# Side-chain swaps in a minibinder against a Chloroflexota nucleotidyltransferase

The target is a nucleotidyltransferase from a Chloroflexota bacterium, possibly a single domain of it.

Target sequence: MTRLHTDHPLVQVETDLDGVPTLLRLNGVTHGEVGICNRWLVDDDWWREPVARHYYKLVTRDGLLCTVYLDEIRGTWHLERIFD

Starting binder sequence: GHHNSYYSYDMSPRFRKLILPIIRRAKRRVRGNPHLERMAEELEYLLEYARSEEEMMIFNRKLDEFYEEARRL

Here is the predicted structure of the unmutated complex.
């Protein structure tokens, strides 16, 4: 699948009670034991297309380093980037 | 309005334990490139010694820079 037609593909993310990622499923692989490097909020209520995203840069026990975000408007999780 | 809001950087002990092997593997992958080797060594140093929010922010920025530059190989 090319990145030209999909900005940030959907990813399945499980969270703890505070909404922090604890597990993600990517390309049929379940990645548990998540460590959070940092997190930030993007809240862009621009006149055409509002954006509200909660970003997490994270690492998994099996060696995935990536950034995911919750799209707070749509209620969906997305993979922004894999560090490879 | 349009703004980015950054929460504090929070490098947990769990994150430190999980990322160290990844940095060491990346360092091996760039062996022979002195610039990238120095960047990886700096990441190892920061991971061991950074304690303040500013130092953790610097680690994260340099982590991003390292992978961006390594990708161009």
């Amino acid at each position: 699948m090319t990145r030209l037609h999909t900005d940030h593909p959907l990813v399945q993310v499980e969270t703890d009670l505070d909404g922090v990622p604890t597990l993600l499923r990517l390309n049929g692989v379940t990645h548990g034991e998540v460590g959070i490097c940092n997190r930030w909020l993007v809240d862009d209520d621009w006149w055409r297309e509002p954006v509200a995203r909660h970003y997490y840069k994270l690492v998994t026990r099996d060696g995935l380093l990536c950034t995911v975000y919750l799209d707070e408007i749509r209620g969906t999780w997305h993979l922004e980037r894999i560090f490879d | 309005g349009h703004h980015n809001s950054y929460y504090s950087y929070d490098m947990s002990p769990r994150f430190r334990k999980l990322i160290l092997p990844i940095i060491r593997r990346a360092k091996r992958r760039v062996r022979g490139n002195p610039h990238l080797e120095r960047m990886a060594e700096e990441l190892e140093y920061l991971l061991e010694y950074a304690r303040s929010e500013e130092e953790m922010m610097i680690f994260n920025r340099k982590l991003d820079e390292f992978y961006e530059e390594a990708r161009r190989l």

All structures and binding effects described here are computed predictions, not measurements.

## R14K

Consider R14K, in the binder's first helix, which is predicted to leave binding about where it is. Arginine forms a salt bridge with target E33, whereas lysine rests against E33 and hydrogen-bonds to the backbone of target V34. One polar interaction appears to replace another. The starting sequence remains the working design.

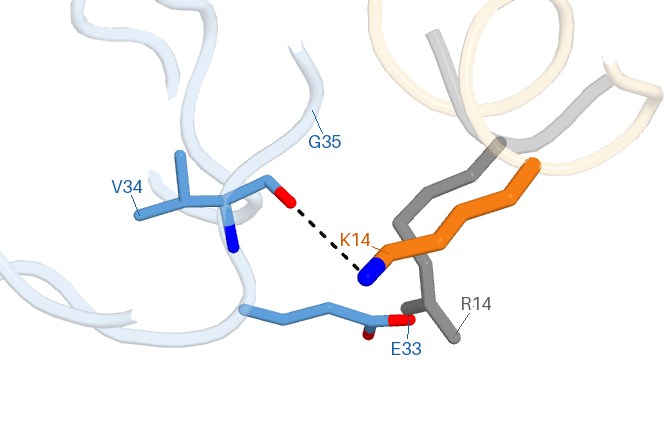
R14K beside target E33, V34 and G35, with the old side chain gray, the new one orange and target residues blue. Dashes in these pictures mark polar contacts in a single prediction; the text goes by what most predictions agree on, which may be fewer bonds.

## F15A

Predicted affinity for the target improves after F15A. Phenylalanine at this first-helix position contacts target I36, C37 and V59, while alanine lies against target G35, I36 and C37. Binder M11 also gains contact with C37, and binder N60 adds a backbone hydrogen bond with target K57. The small methyl group probably lets the helix settle closer to the target strand. F15A enters the working design.

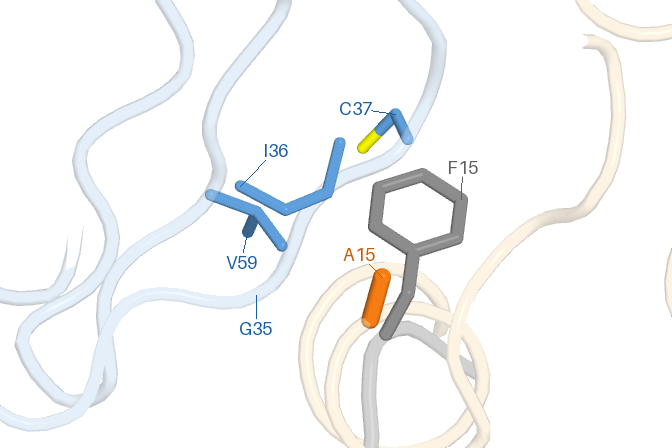
F15A with target G35, I36, C37 and V59.

## E68Q

In the E68Q variant, modelled recognition of the target roughly equals that of the working design. Neutralizing this third-helix residue removes its salt bridge with target R81, while binder N4 picks up contact with target D43. The bridge may contribute little, or its loss may be offset. The swap is not kept.

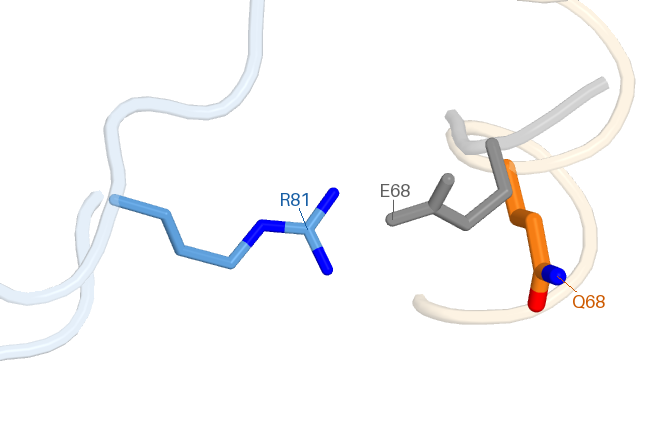
E68Q with target R81.

## N60D

N60D is worth a look, because it improves computed binding. In the third helix, asparagine touches target N38 and hydrogen-bonds to target K57 and the C37 backbone. Aspartate instead hydrogen-bonds to N38 and forms a salt bridge with K57, and binder I19 gains contact with target L65. A negative charge beside the lysine, with no added bulk, plausibly explains the gain. N60D joins F15A in the working design.

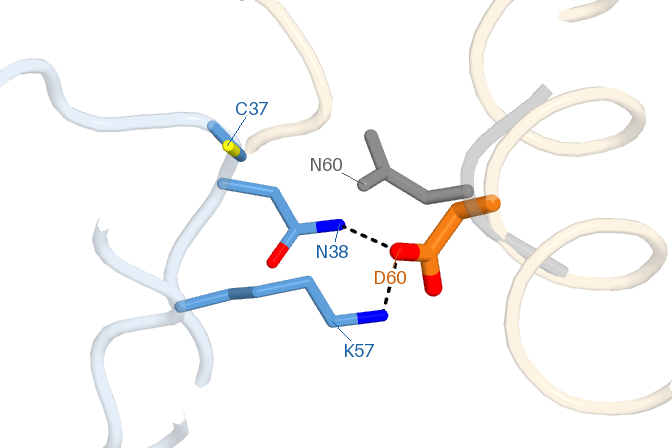
N60D with target C37, N38 and K57.

## Y6K, M11I and S12A

Should Y6K, M11I and S12A be adopted, the target is expected to be held far more weakly. In the binder's strand, K6 makes a backbone hydrogen bond with target L41 but lacks the tyrosine's packing there. In the following loop, I11 only grazes target C37, and A12 loses the serine's hydrogen bonds to the target I36 backbone. Any of these losses could matter, and the variant is dropped.

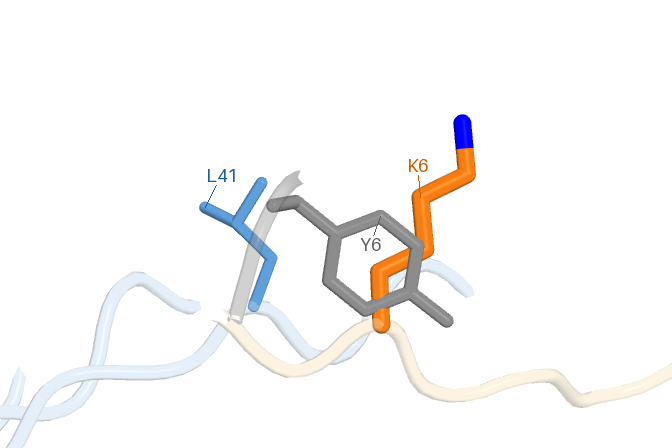
Y6K with target L41, the old binder overlaid on the new pose.

## S8L, R14K and A15E

Consider S8L, R14K and A15E, which together greatly worsen predicted binding. Binder L8 keeps its backbone pairing with target R39 and adds contact with R39 and L41. However, binder K14 has no stable partner, E15 scarcely reaches target I36, and binder S12 loses its backbone pairing with I36. Glutamate in the alanine's snug site is a likely cause, though it is not tested alone. None is retained.

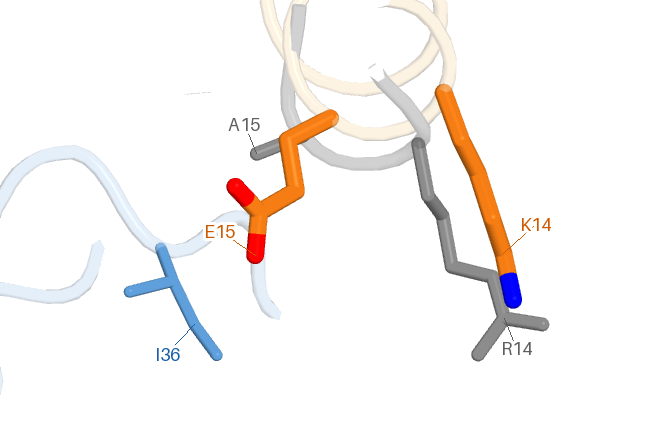
A15E and R14K with target I36, the old binder overlaid on the new pose.

## A15E, R25Y and D60S

Computed affinity falls sharply after A15E, R25Y and D60S. The binder shifts, and its E15 again only brushes target I36. In the first helix, Y25 loses the arginine's hydrogen bond to the target G63 backbone, while binder S60 offers target K57 a hydrogen bond in place of a salt bridge. Binder Y7 also leaves target W40. Suspicion falls on A15E again, but all three swaps remove interactions. The working design stands.

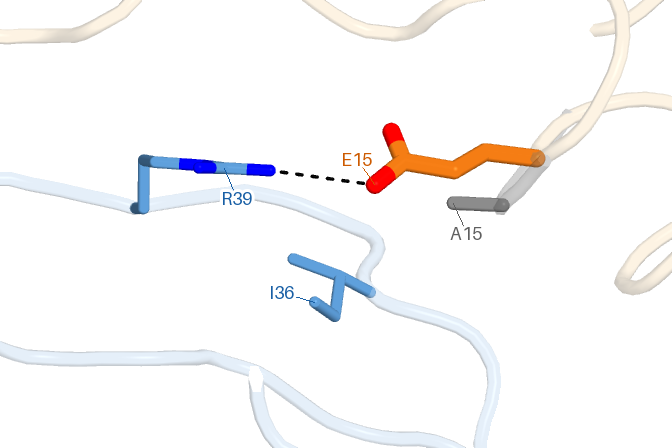
A15E with target I36 and R39, the old binder overlaid on the new pose.

## H2L

In the H2L variant, predicted recognition is about level with the working design. Near the start of the binder's strand, histidine skims target D43 and D44, and leucine skims target D44 and D45. Neither engages this acidic stretch firmly, which may explain the indifference. H2 stays.

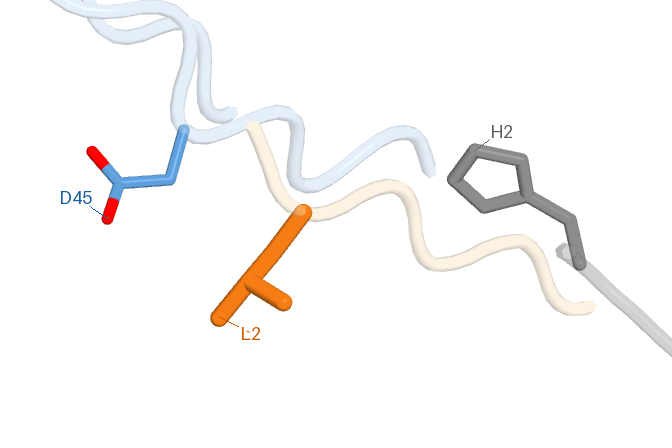
H2L with target D45, the old binder overlaid on the new pose.

## Y9H

Y9H is worth a look, because it impairs modelled binding. Tyrosine in this binder loop makes only glancing contact with target C37 and N38, and histidine only with N38. Such faint contacts do not explain the decline. The working design keeps Y9.

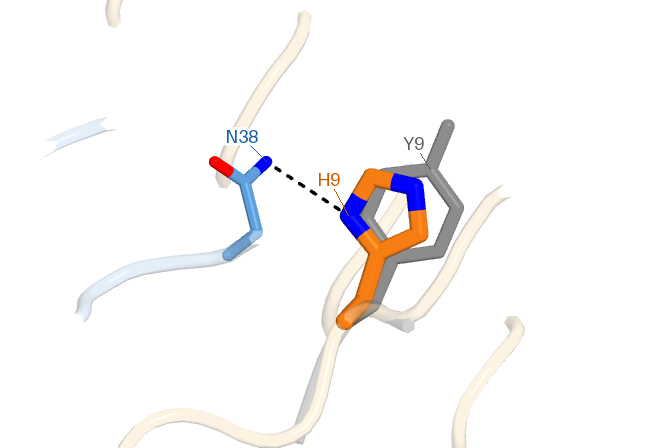
Y9H with target N38.

## S8Y, M11E and L18W

Should S8Y, M11E and L18W be adopted, a weaker hold on the target is predicted. Binder Y8 adds contact with target R39 and L41, and W18, in the first helix, extends the leucine's footprint on target V59, T60 and R61 to E33 and V34. Yet binder E11 largely gives up target C37, and binder A15 loses target G35 and I36. Extra bulk or the new charge may lift this region off the target strand. The variant is set aside.

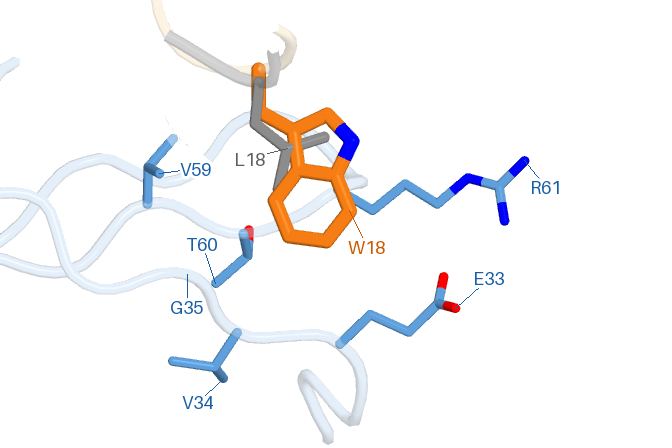
L18W with target E33, V34, G35, V59, T60 and R61.

## E68D

Consider E68D, which leaves computed binding essentially alone. Aspartate is one methylene shorter than glutamate but still forms the salt bridge with target R81, so this site seems to accept either length. The working design is unchanged.

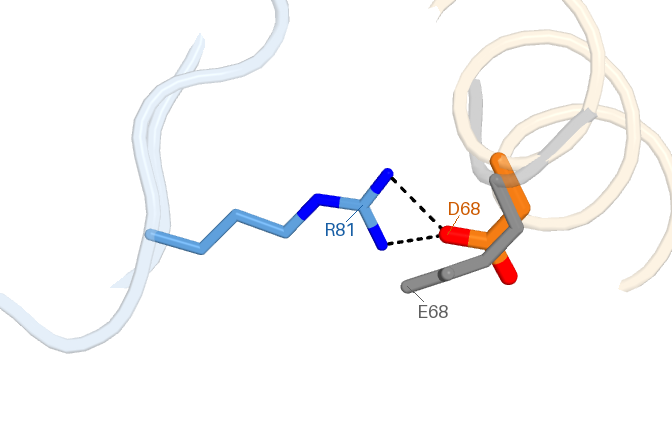
E68D with target R81.

## S8E, R25S and Y67F

Predicted affinity is about the same after S8E, R25S and Y67F. Binder E8 gains a salt bridge with target R39, while binder S25 loses the hydrogen bond to the target G63 backbone. In the third helix, F67 preserves the tyrosine's contacts with target L65, F83 and D84, suggesting that the ring matters more than the hydroxyl. Gains and losses may cancel, and none of the swaps is carried forward.

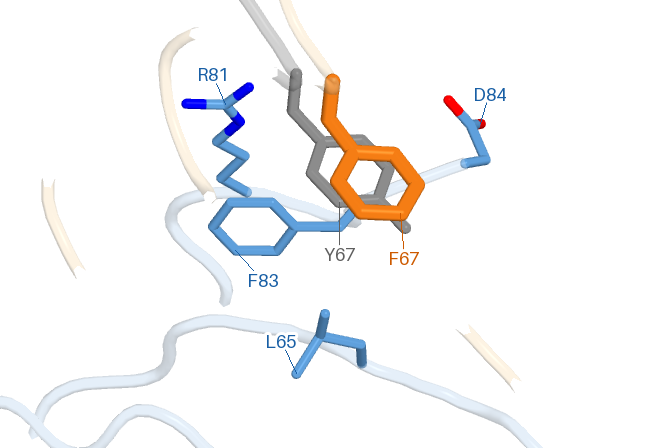
Y67F with target L65, R81, F83 and D84.

## Y67K

In the Y67K variant, modelled recognition is far poorer than in the working design. Tyrosine spans target L65, F83 and D84, but lysine retains only F83. Binder I19 and I22 also lose target L65, although I19 finds target C37 and V59. A flexible, charged chain apparently cannot replace an aromatic ring on this largely hydrophobic patch. Y67 stays.

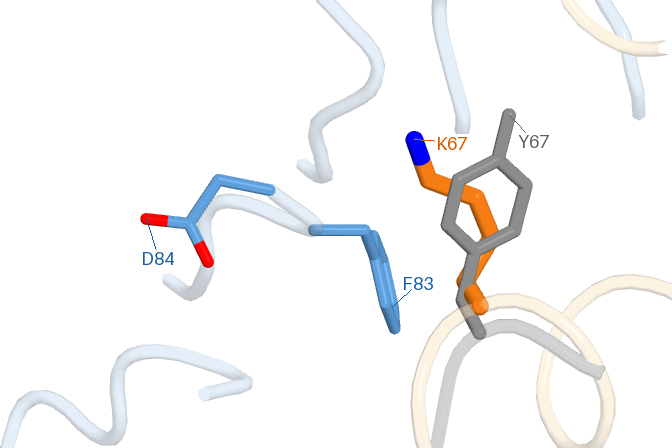
Y67K with target F83 and D84, the old binder overlaid on the new pose.

## S8V, A15M and A26L

The combination of S8V, A15M and A26L is worth a look, because it severely impairs predicted binding. Binder V8 adds contact with target R39, and L26 reaches from the first helix to target D84. Binder M15 trades target C37 for V59, while binder S12 and R14 lose hydrogen bonds to the target backbone and R14 approaches the like-charged target R61. Crowding at position 15 is a plausible cause, though not isolated here. The variant is discarded.

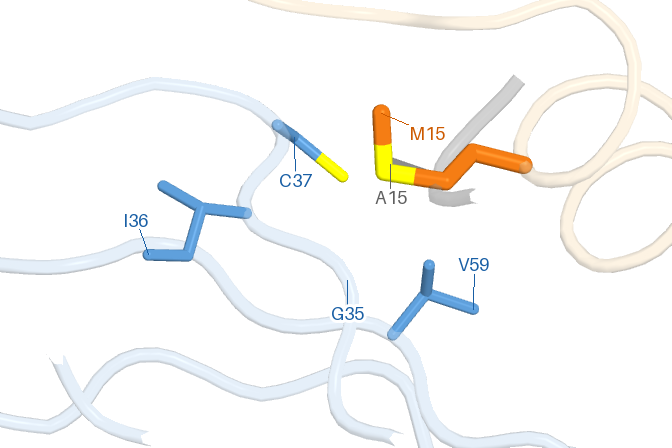
A15M with target G35, I36, C37 and V59.

## Y6Q, Y9R and E68N

Should Y6Q, Y9R and E68N be adopted, the target is expected to be held more weakly. Binder Q6 loses the tyrosine's close fit against target L41, binder R9 finds no lasting partner, and binder N68 reduces the salt bridge with target R81 to a hydrogen bond. Because E68Q is tolerated, the missing tyrosines are the likelier cause. None is kept.

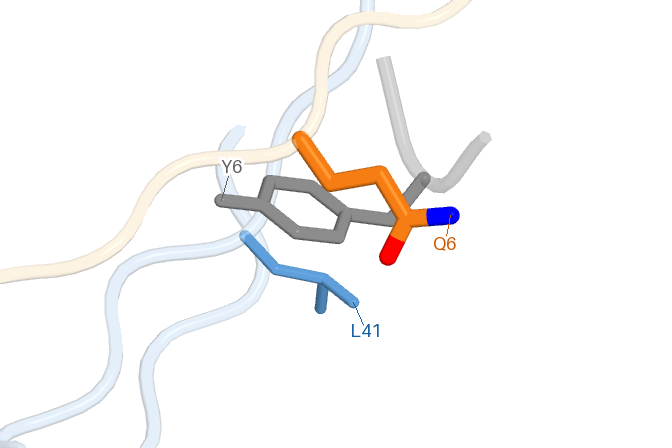
Y6Q with target L41.

## S8V, I22V and E68D

Consider S8V, I22V and E68D, which together improve predicted binding. Binder V8 keeps the backbone pairing with target R39 and adds side-chain contact, and valine generally suits strands. In the first helix, V22 retains target G63 and L65, while nearby binder I19 gains target V59. Binder D68 preserves the bridge to target R81. Since E68D alone is neutral, the valines may be responsible, but neither is isolated. All three enter the working design.

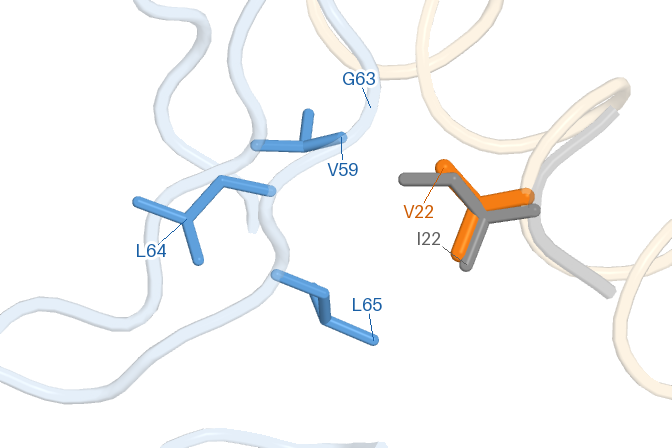
I22V with target V59, G63, L64 and L65.

## D64M

Computed affinity is essentially unchanged after D64M. This third-helix position gives up a salt bridge with target K57 and instead leans against target F83. Hydrophobic contact may compensate for the lost charge pair, particularly with binder D60 available to partner K57. The working design keeps D64.

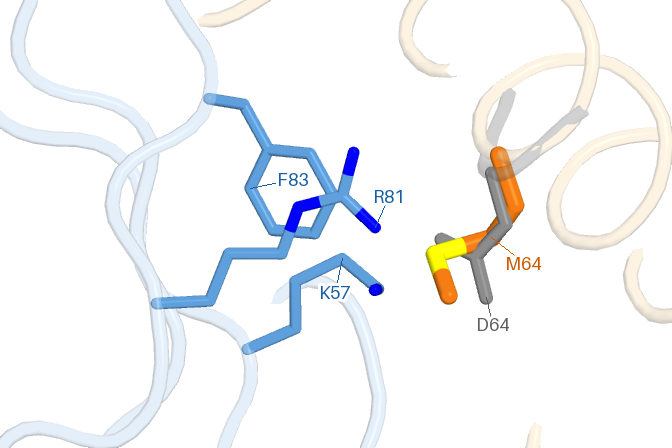
D64M with target K57, R81 and F83.

## A15R

In the A15R variant, predicted recognition is much poorer than in the working design. Arginine still contacts target G35, I36 and C37, and hydrogen-bonds to the I36 backbone. The binder's loop rearranges, however: D10 gains backbone pairing with target C37, but M11 loses C37 and S12 loses its hydrogen bonds to I36. This single swap supports the inference that a large residue here disturbs the neighboring loop. A15 stays.

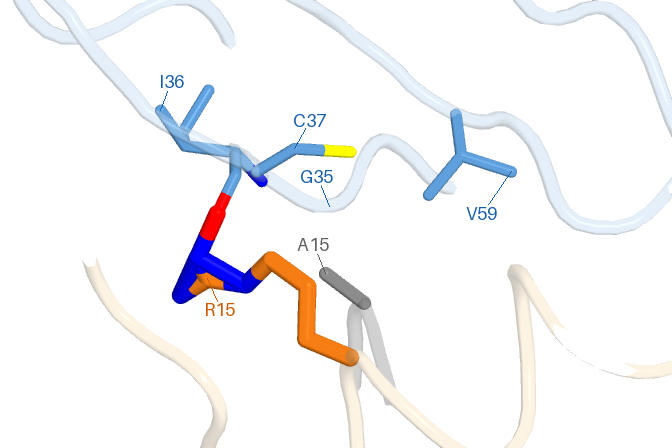
A15R with target G35, I36, C37 and V59.

## The final design and the target's preferences

The best design carries S8V, F15A, I22V, N60D and E68D. It is predicted to bind far better than the starting sequence, with a confidently modelled interface.

Final binder sequence: GHHNSYYVYDMSPRARKLILPVIRRAKRRVRGNPHLERMAEELEYLLEYARSEEEMMIFDRKLDEFYDEARRL

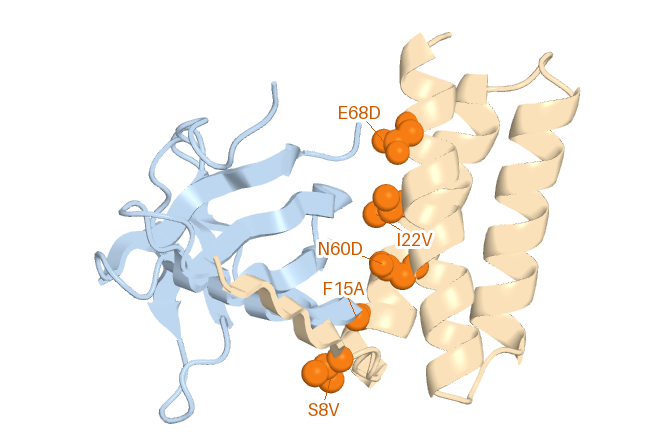
The whole final complex, with the target pale blue, the binder pale orange and side chains that differ from the start as orange spheres.

The predictions favor a binder whose strand pairs its backbone with target R39, L41, D43 and D45, followed by a loop in which M11 and S12 lie close to target C37 and I36. Tyrosine is preferred at binder position 9 and probably at 6, and valine suits position 8. At binder position 15, alanine is favored against target G35 to C37, and every larger residue tried, alone or with other swaps, accompanies weaker predicted binding.

On the binder's helices, the models favor hydrophobic L18, I19 and V22 over the target surface around V59 and L65, an aromatic ring at position 67 against target L65 and F83, and aspartate at position 60 beside target K57 and N38. Binder positions 2, 64 and 68 are more forgiving. The predictions argue against bulk or charge at position 15, lysine at position 67, and new side-chain contacts that come at the expense of the close fit along target G35 to C37.